The target was a type II toxin-antitoxin system PemK/MazF family toxin from Coriobacteriia, possibly one domain of the full protein.

Target sequence: MTSSTPRLEQWEVWIAYVRFADNPNKGKARPVLVYNEDGDAYLCFKITSKIGDTPFKSIVLDDWKSLGLAKRSRLQLEPQYKIAKSEFGTRIGKASSELASRIEAEFRKLNGSTPS

Starting nanobody binder, numbered sequentially along the chain: EVQLVESGGGLVEAGGSLRLSCVASGLTFSKVFMAWFRQVPGQEREFVSHIDSNGGETYYADSVKGRFTISRDNAKNAMYLQMNELKPDDTAVYYCAAIRFGGITGGYGRVETFWGQGTQVTVSS

The two are predicted to dock like this:
């Protein structure tokens, strides 16, 4: 039935189960962008279509169609979400090298800046 | 036992349409996400479309957007794929999948995926 750990690569868009920080017995299946492997998990960016709930640090995903998304969405650059490899369901797309470079540049700005 | 049974495949001319169905049993259908994948011999299964448990969000591979529509009827334990403007490149075995999120197996959170047997779609030029 389920017989192997899914193969994930950086910059892939997956539907994965994102558990709530304040109640990790619950969560929501939602699109995420895979960033870096961290042991038995991946660090991921959350993807959201909500306009009013978008954190200050986000990137608009104008190329949402090629990412497998249903509508124009935003990539939240913070916080990152640590998601176990076993919680990934469906790969729906992958960021282009151009988009990946843009994300890396914007994320590096956040991590290289002194908090203000 | 979980069973997923696909139907509706066949031979169709390019530009034509087909509607695939998948009927599920042995699970709580309203609690699973459903998906279509396709596979050409010698290649890995390719994502086609995905629909959440209540039908609110749908996802499509770029190659099928605008031509294929996924839907579900939870009262009938069924999922559908309407395929319009078919191209020879759409020729494949189409698999229904059910994806159960949020489970715990062996002490770990684990997604469970169940597969159907597949239905052949052949698009002639």
């Amino acid at each position: 039935m389920t017989s192997s750990t899914p193969r994930l690569e950086q910059w892939e868009v997956w539907i994965a189960y994102v558990r709530f920080a304040d109640n990790p017995n619950k969560g929501k299946a939602r699109p995420v962008l895979v960033y870096n492997e961290d042991g038995d998990a991946y660090l991921c960016f959350k993807i959201t279509s909500k306009i009013g709930d978008t954190p200050f640090k986000s990137i608009v995903l104008d190329d949402w169609k090629s990412l497998g998304l249903a509508k124009r969405s935003r990539l939240q650059l913070e916080p990152q979400y640590k998601i176990a490899k076993s919680e990934f369901g469906t790969r729906i797309g992958k960021a282009s090298s151009e988009l990946a470079s843009r994300i890396e540049a914007e994320f590096r700005k956040l991590n290289g800046s002194t908090p203000s | 036992e979980v069973q997923l049974v696909e139907s509706g495949g066949g031979l169709v001319e390019a530009g034509g349409s087909l509607r695939l169905s998948c009927v599920a049993s042995g699970l709580t259908f309203s609690k699973v996400f459903m998906a279509w994948f396709r596979q050409v011999p010698g290649q890995e299964r390719e994502f086609v479309s995905h629909i959440d448990s209540n039908g609110g969000e749908t996802y499509y591979a770029d190659s099928v957007k605008g031509r294929f529509t996924i839907s579900r009827d939870n009262a009938k334990n069924a999922m559908y794929l309407q395929m319009n403007e078919l191209k020879p490149d759409d020729t494949a075995v189409y698999y229904c999948a059910a994806i159960r999120f949020g489970g715990i197996t062996g002490g770990y959170g684990r997604v469970e995926t169940f597969w159907g047997q597949g239905t052949q779609v052949t698009v002639s030029s």

All structures and all effects on binding described here came from computational prediction and scoring of the interface, not from measurement.

The first step, G106P in the binder's CDR3, was far inferior by the score to its parent, the starting design. G106 had no steady contact with the target, yet the variant could not be placed with confidence, so the contacts did not explain the result. Proline may have excluded a loop conformation open to glycine.

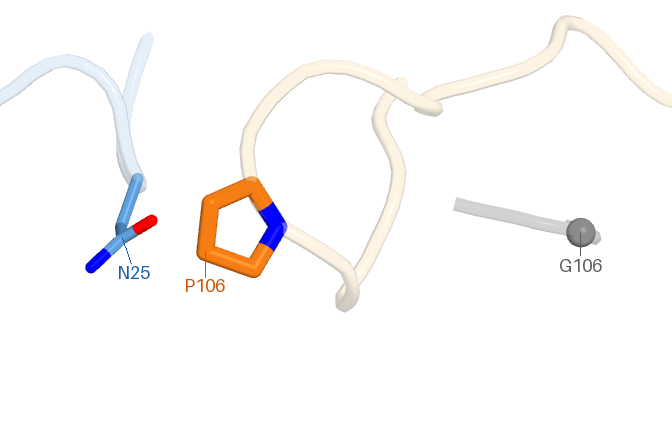
G106P overlaid on the parent's pose near target N25, with the old side chain in gray, the new one in orange and target residues in blue. The close-ups each come from a single predicted structure, whose polar contacts are dashed; the discussion ignores those that don't recur across predictions.

F101N, also in CDR3, scored far below the parent. F101 had packed against target I15, A16, Y17, A29 and G89, a largely nonpolar patch of strand residues. A small polar amide probably could not cover this surface as the phenyl ring did, and no reliable pose emerged.

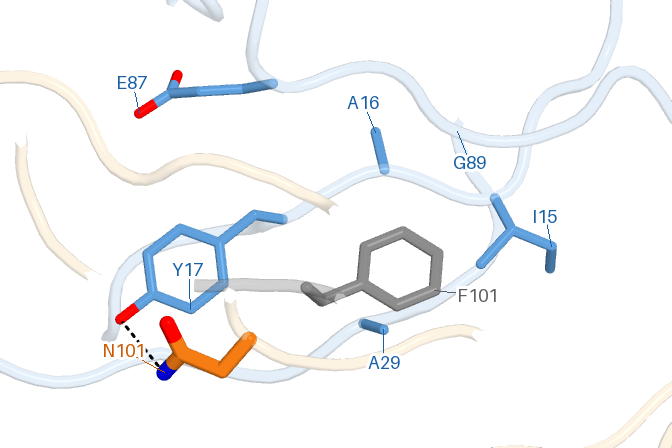
F101N with target I15, A16, Y17, A29, E87 and G89.

In CDR2, Y59R proved markedly inferior. The tyrosine had rested on target I15 and I92, whereas the arginine variant had no dependable placement. A flexible, charged side chain was presumably a poor partner for two isoleucines.

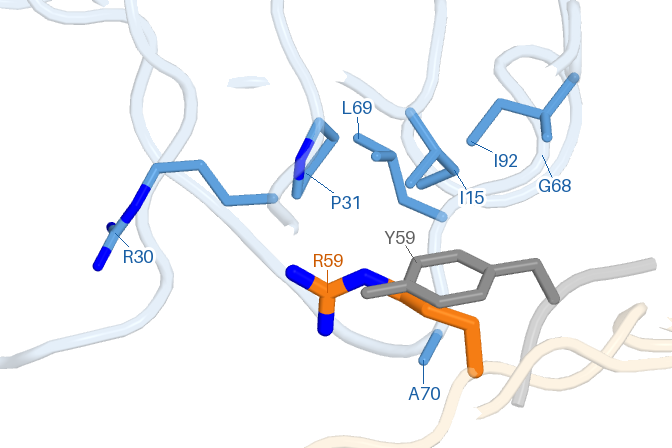
Y59R with target I15, P31, L69, I92 and nearby residues.

The score also put the CDR3 mutation E112K far behind the parent. E112 had only grazed target T2, which was too little to explain why the variant's pose became uncertain. The charge reversal may have disturbed the binder's own loop.

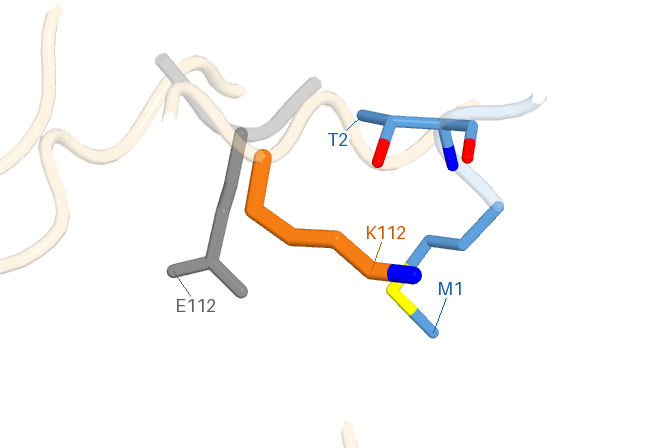
E112K overlaid on the parent's pose, with target M1 and T2.

At the adjacent position, T113F was inferior by a wide margin. T113 had made only glancing contact with target M1 and T2, and the variant lacked a credible pose. The bulky ring may have crowded its surroundings, although the contacts did not establish this.

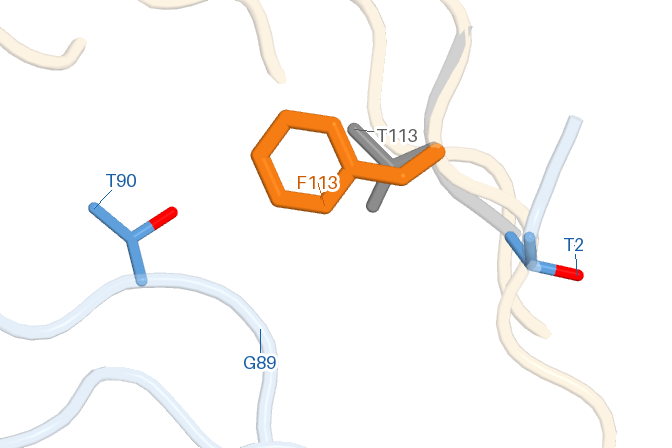
T113F overlaid on the parent's pose, with target T2, G89 and T90.

The next step, H50F in CDR2, gave a much inferior score. H50 had packed against target I15 and T90 and formed a hydrogen bond with T90. Phenylalanine retained a ring but had no nitrogen for that bond, a plausible reason why the complex was no longer confidently predicted.

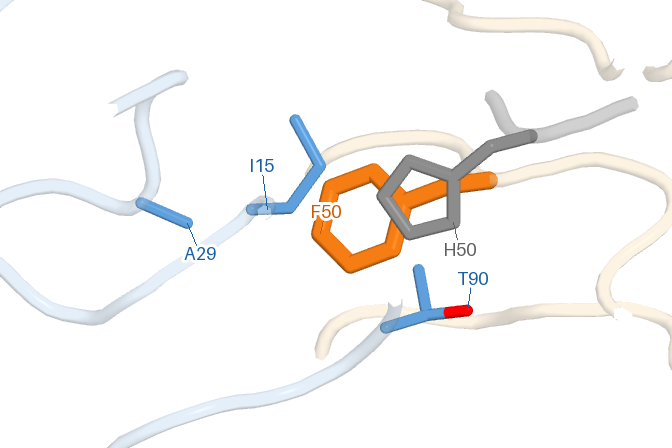
H50F with target I15, A29 and T90.

F114E, in CDR3, fell far short of the parent. F114 had lain against target M1, and the glutamate variant yielded no trustworthy pose. A carboxylate would suit methionine poorly, though the ring may also have supported the binder's own loop.

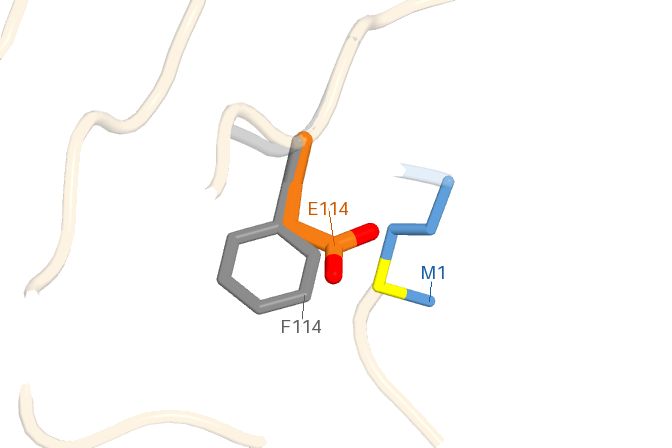
F114E overlaid on the parent's pose, with target M1.

In CDR1, F33W was strongly inferior by the score. F33 had packed against target A29, part of the patch also covered by binder F101. No firm pose was found with tryptophan, suggesting that the site had little room for a double ring.

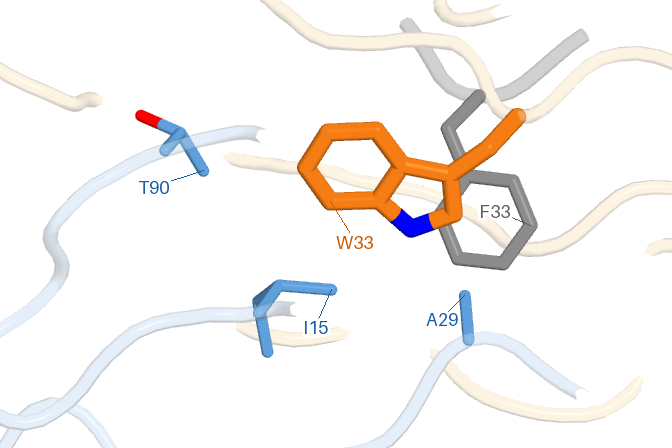
F33W with target I15, A29 and T90.

G102R in CDR3 likewise scored far below the parent. G102 had brushed target Y17 and R19, and the variant's placement was unresolved. Arginine may have added unwelcome bulk and positive charge near target R19, or restricted the backbone beside binder F101.

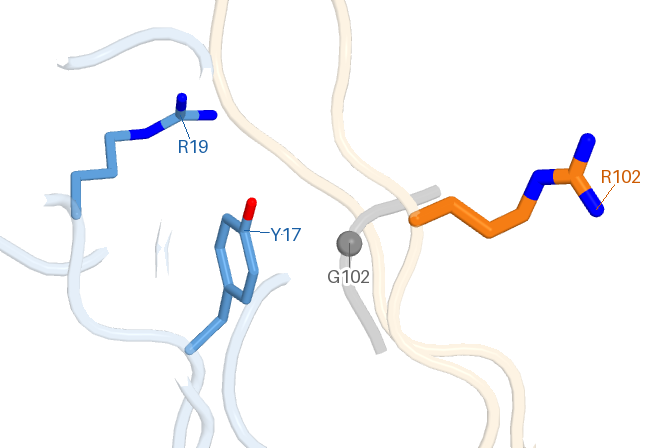
G102R with target Y17 and R19.

Returning to binder position 101, F101A was greatly inferior. Alanine removed the ring that had spanned the patch around target I15, Y17 and A29, and no reliable pose remained. Together with the asparagine result, this suggested that a nonpolar side chain was not enough without sufficient size.

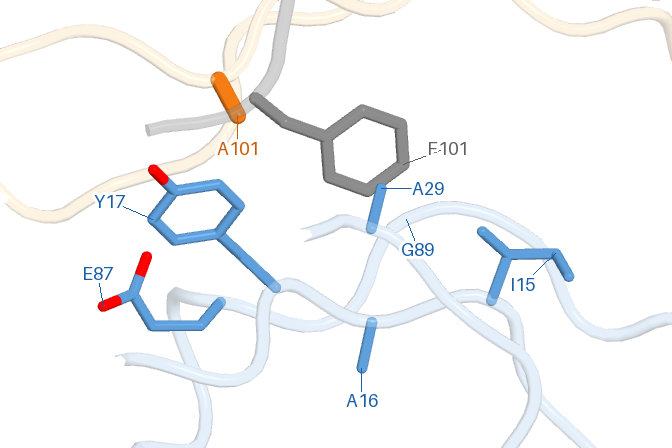
F101A overlaid on the parent's pose, with target I15, A16, Y17, A29, E87 and G89.

The CDR3 mutation Y108S was superior by the score and became the new parent. Neither tyrosine nor serine contacted the target steadily, so the effect appeared to be indirect. The backbone of binder G103 gained a hydrogen bond to target Y17, and binder I104 began to pack against the same residue. Meanwhile, binder H50 stopped packing on target T90, and binder G109 lost its backbone hydrogen bond to target S86. Removing the large ring may have let CDR3 settle differently against the target.

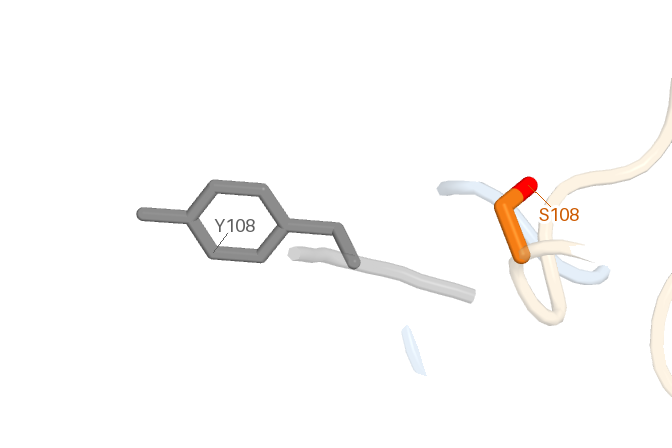
Y108S with the earlier binder overlaid on the new pose, and no target residue close enough to be drawn.

Y59R, repeated on the Y108S parent, was again far inferior. Here the tyrosine had covered a broader nonpolar surface, comprising target I15, P31, L69, A70 and I92, and arginine once more left the pose uncertain. The same result in both backgrounds supported a preference for an aromatic ring over a charged chain at this site.

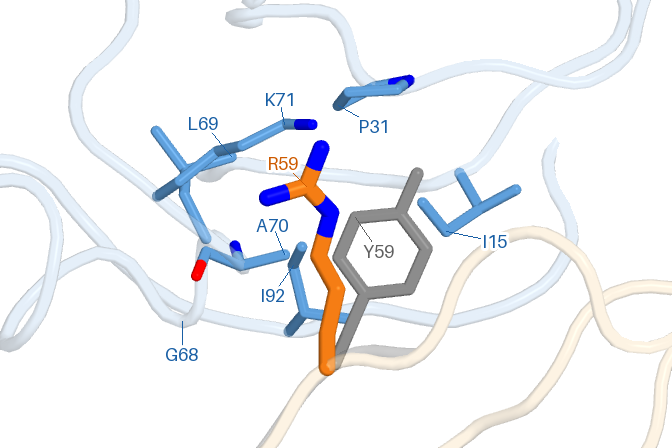
Y59R overlaid on the parent's pose, with target I15, P31, L69, A70, I92 and nearby residues.

I104M in CDR3 was about level with the parent by the score and was not carried forward. Isoleucine had packed against target Y17, and methionine kept that contact while also reaching A29. Either nonpolar side chain seemed acceptable, and the added contact brought no evident predicted benefit.

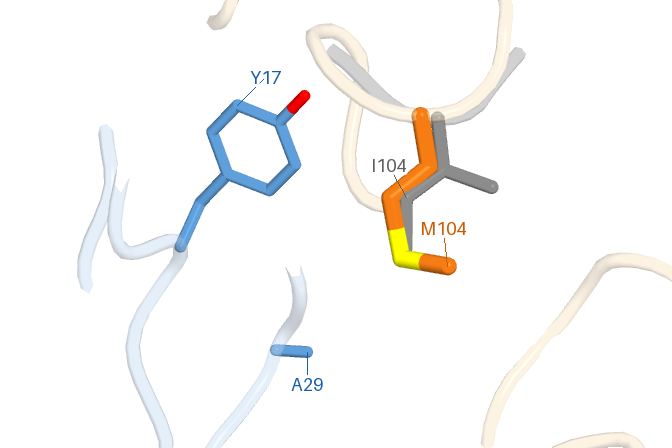
I104M with target Y17 and A29.

With F101T, the score was far inferior to that of the parent. F101 had still covered target I15, A16, Y17, A29 and G89, and the threonine variant could not be positioned reliably. Like asparagine and alanine, threonine was probably too small to replace the ring.

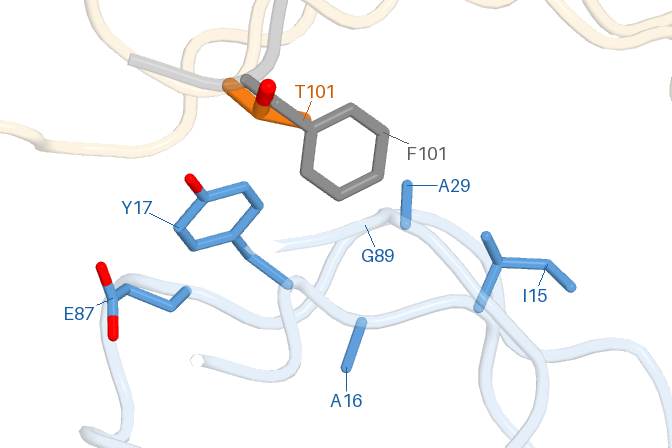
F101T overlaid on the parent's pose, with target I15, A16, Y17, A29, E87 and G89.

F33I in CDR1 also came out heavily inferior. The parent's phenyl ring had packed on target A29, whereas isoleucine gave no convincing pose. Since both isoleucine and tryptophan were hydrophobic, shape seemed to matter more here than hydrophobicity alone.

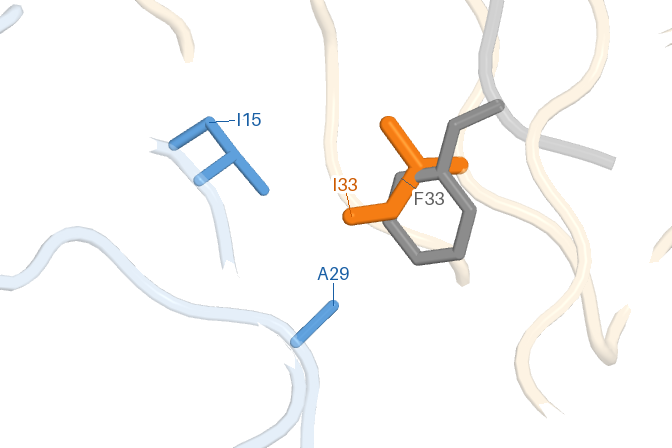
F33I with target I15 and A29.

The CDR3 mutation G103S scored well below the parent, a large loss. G103 had bonded to target Y17 through its backbone, and the serine variant had no dependable pose. Serine could in principle make the same hydrogen bond, so the loop may have needed the flexibility or compactness of glycine.

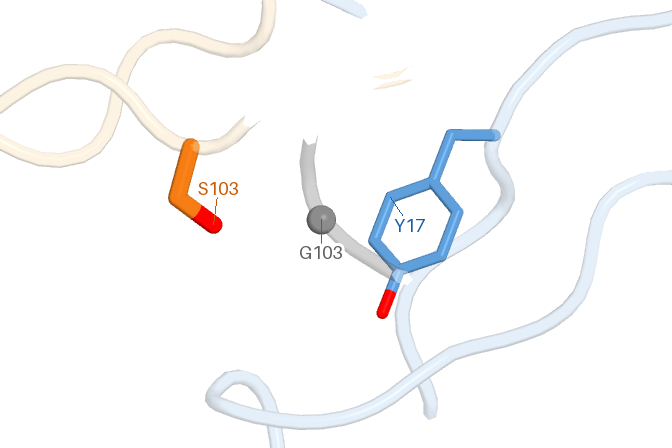
G103S overlaid on the parent's pose, with target Y17.

F33H in CDR1 was superior to the parent by the score and was carried forward. Phenylalanine had packed against target A29, while histidine only lightly touched I15 and A29. The contacts of binder G103 and I104 with target Y17 also disappeared, so the contacts did not explain the gain. Taken with the tryptophan and isoleucine results, it suggested that this position suited a compact, flat ring.

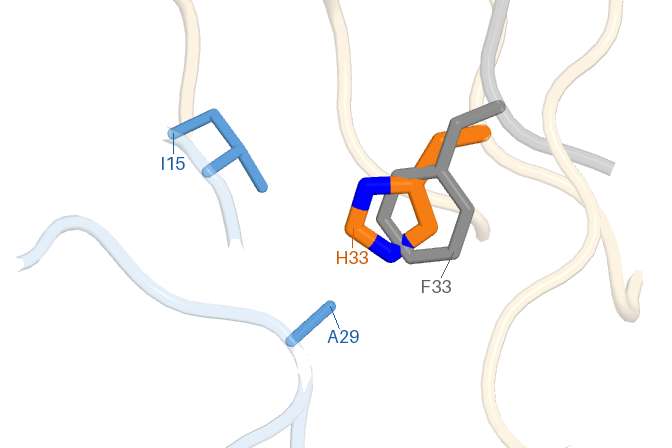
F33H with target I15 and A29.

The best design overall combined Y108S and F33H. It was far superior to the starting design by the score, and its interface was predicted with confidence.

Final sequence: EVQLVESGGGLVEAGGSLRLSCVASGLTFSKVHMAWFRQVPGQEREFVSHIDSNGGETYYADSVKGRFTISRDNAKNAMYLQMNELKPDDTAVYYCAAIRFGGITGGSGRVETFWGQGTQVTVSS

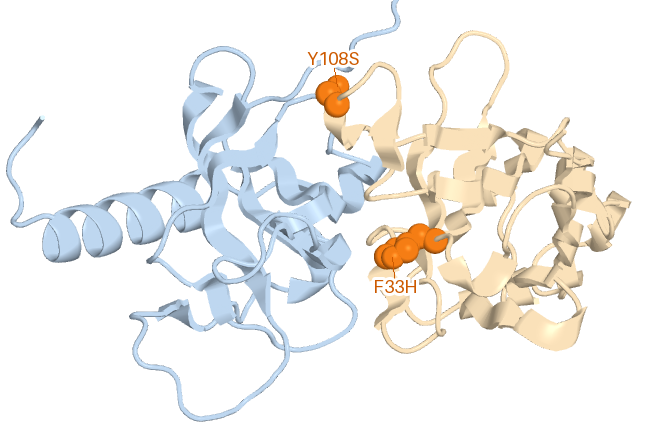
The final complex, with the target in pale blue, the binder in pale orange and the side chains that differ from the start as orange spheres.

Overall, the predictions favored a binder that covered the target's largely nonpolar strand surface with aromatic rings. Binder F101 lay over target I15, A16, Y17, A29 and G89, and binder Y59 over target I15, P31, L69 and I92. Binder H50 combined packing on target I15 with a hydrogen bond to T90, apparently requiring a ring with a polar atom. Framework residues F37 and F47 of the binder also packed on target T90, with F47 reaching I92, although neither was mutated.

Other untested contacts bordered this core. The backbones of binder G109 and V111 formed hydrogen bonds with target S86, and V111 packed against target E87 and F88. Binder Y60 bonded backbone to backbone with target G68, binder D62 rested on target S66, and binder K65 bonded to the backbone of target K65 and L69.

The predictions further favored histidine at binder position 33 and serine over tyrosine at 108, while isoleucine and methionine served about equally at 104. They argued against small residues at 101, arginine at 59, phenylalanine at 50, and tryptophan or isoleucine at 33. They also favored keeping the CDR3 glycines at 102, 103 and 106, along with E112, T113 and F114, since the one mutation tried at each was far inferior despite limited or absent contact with the target.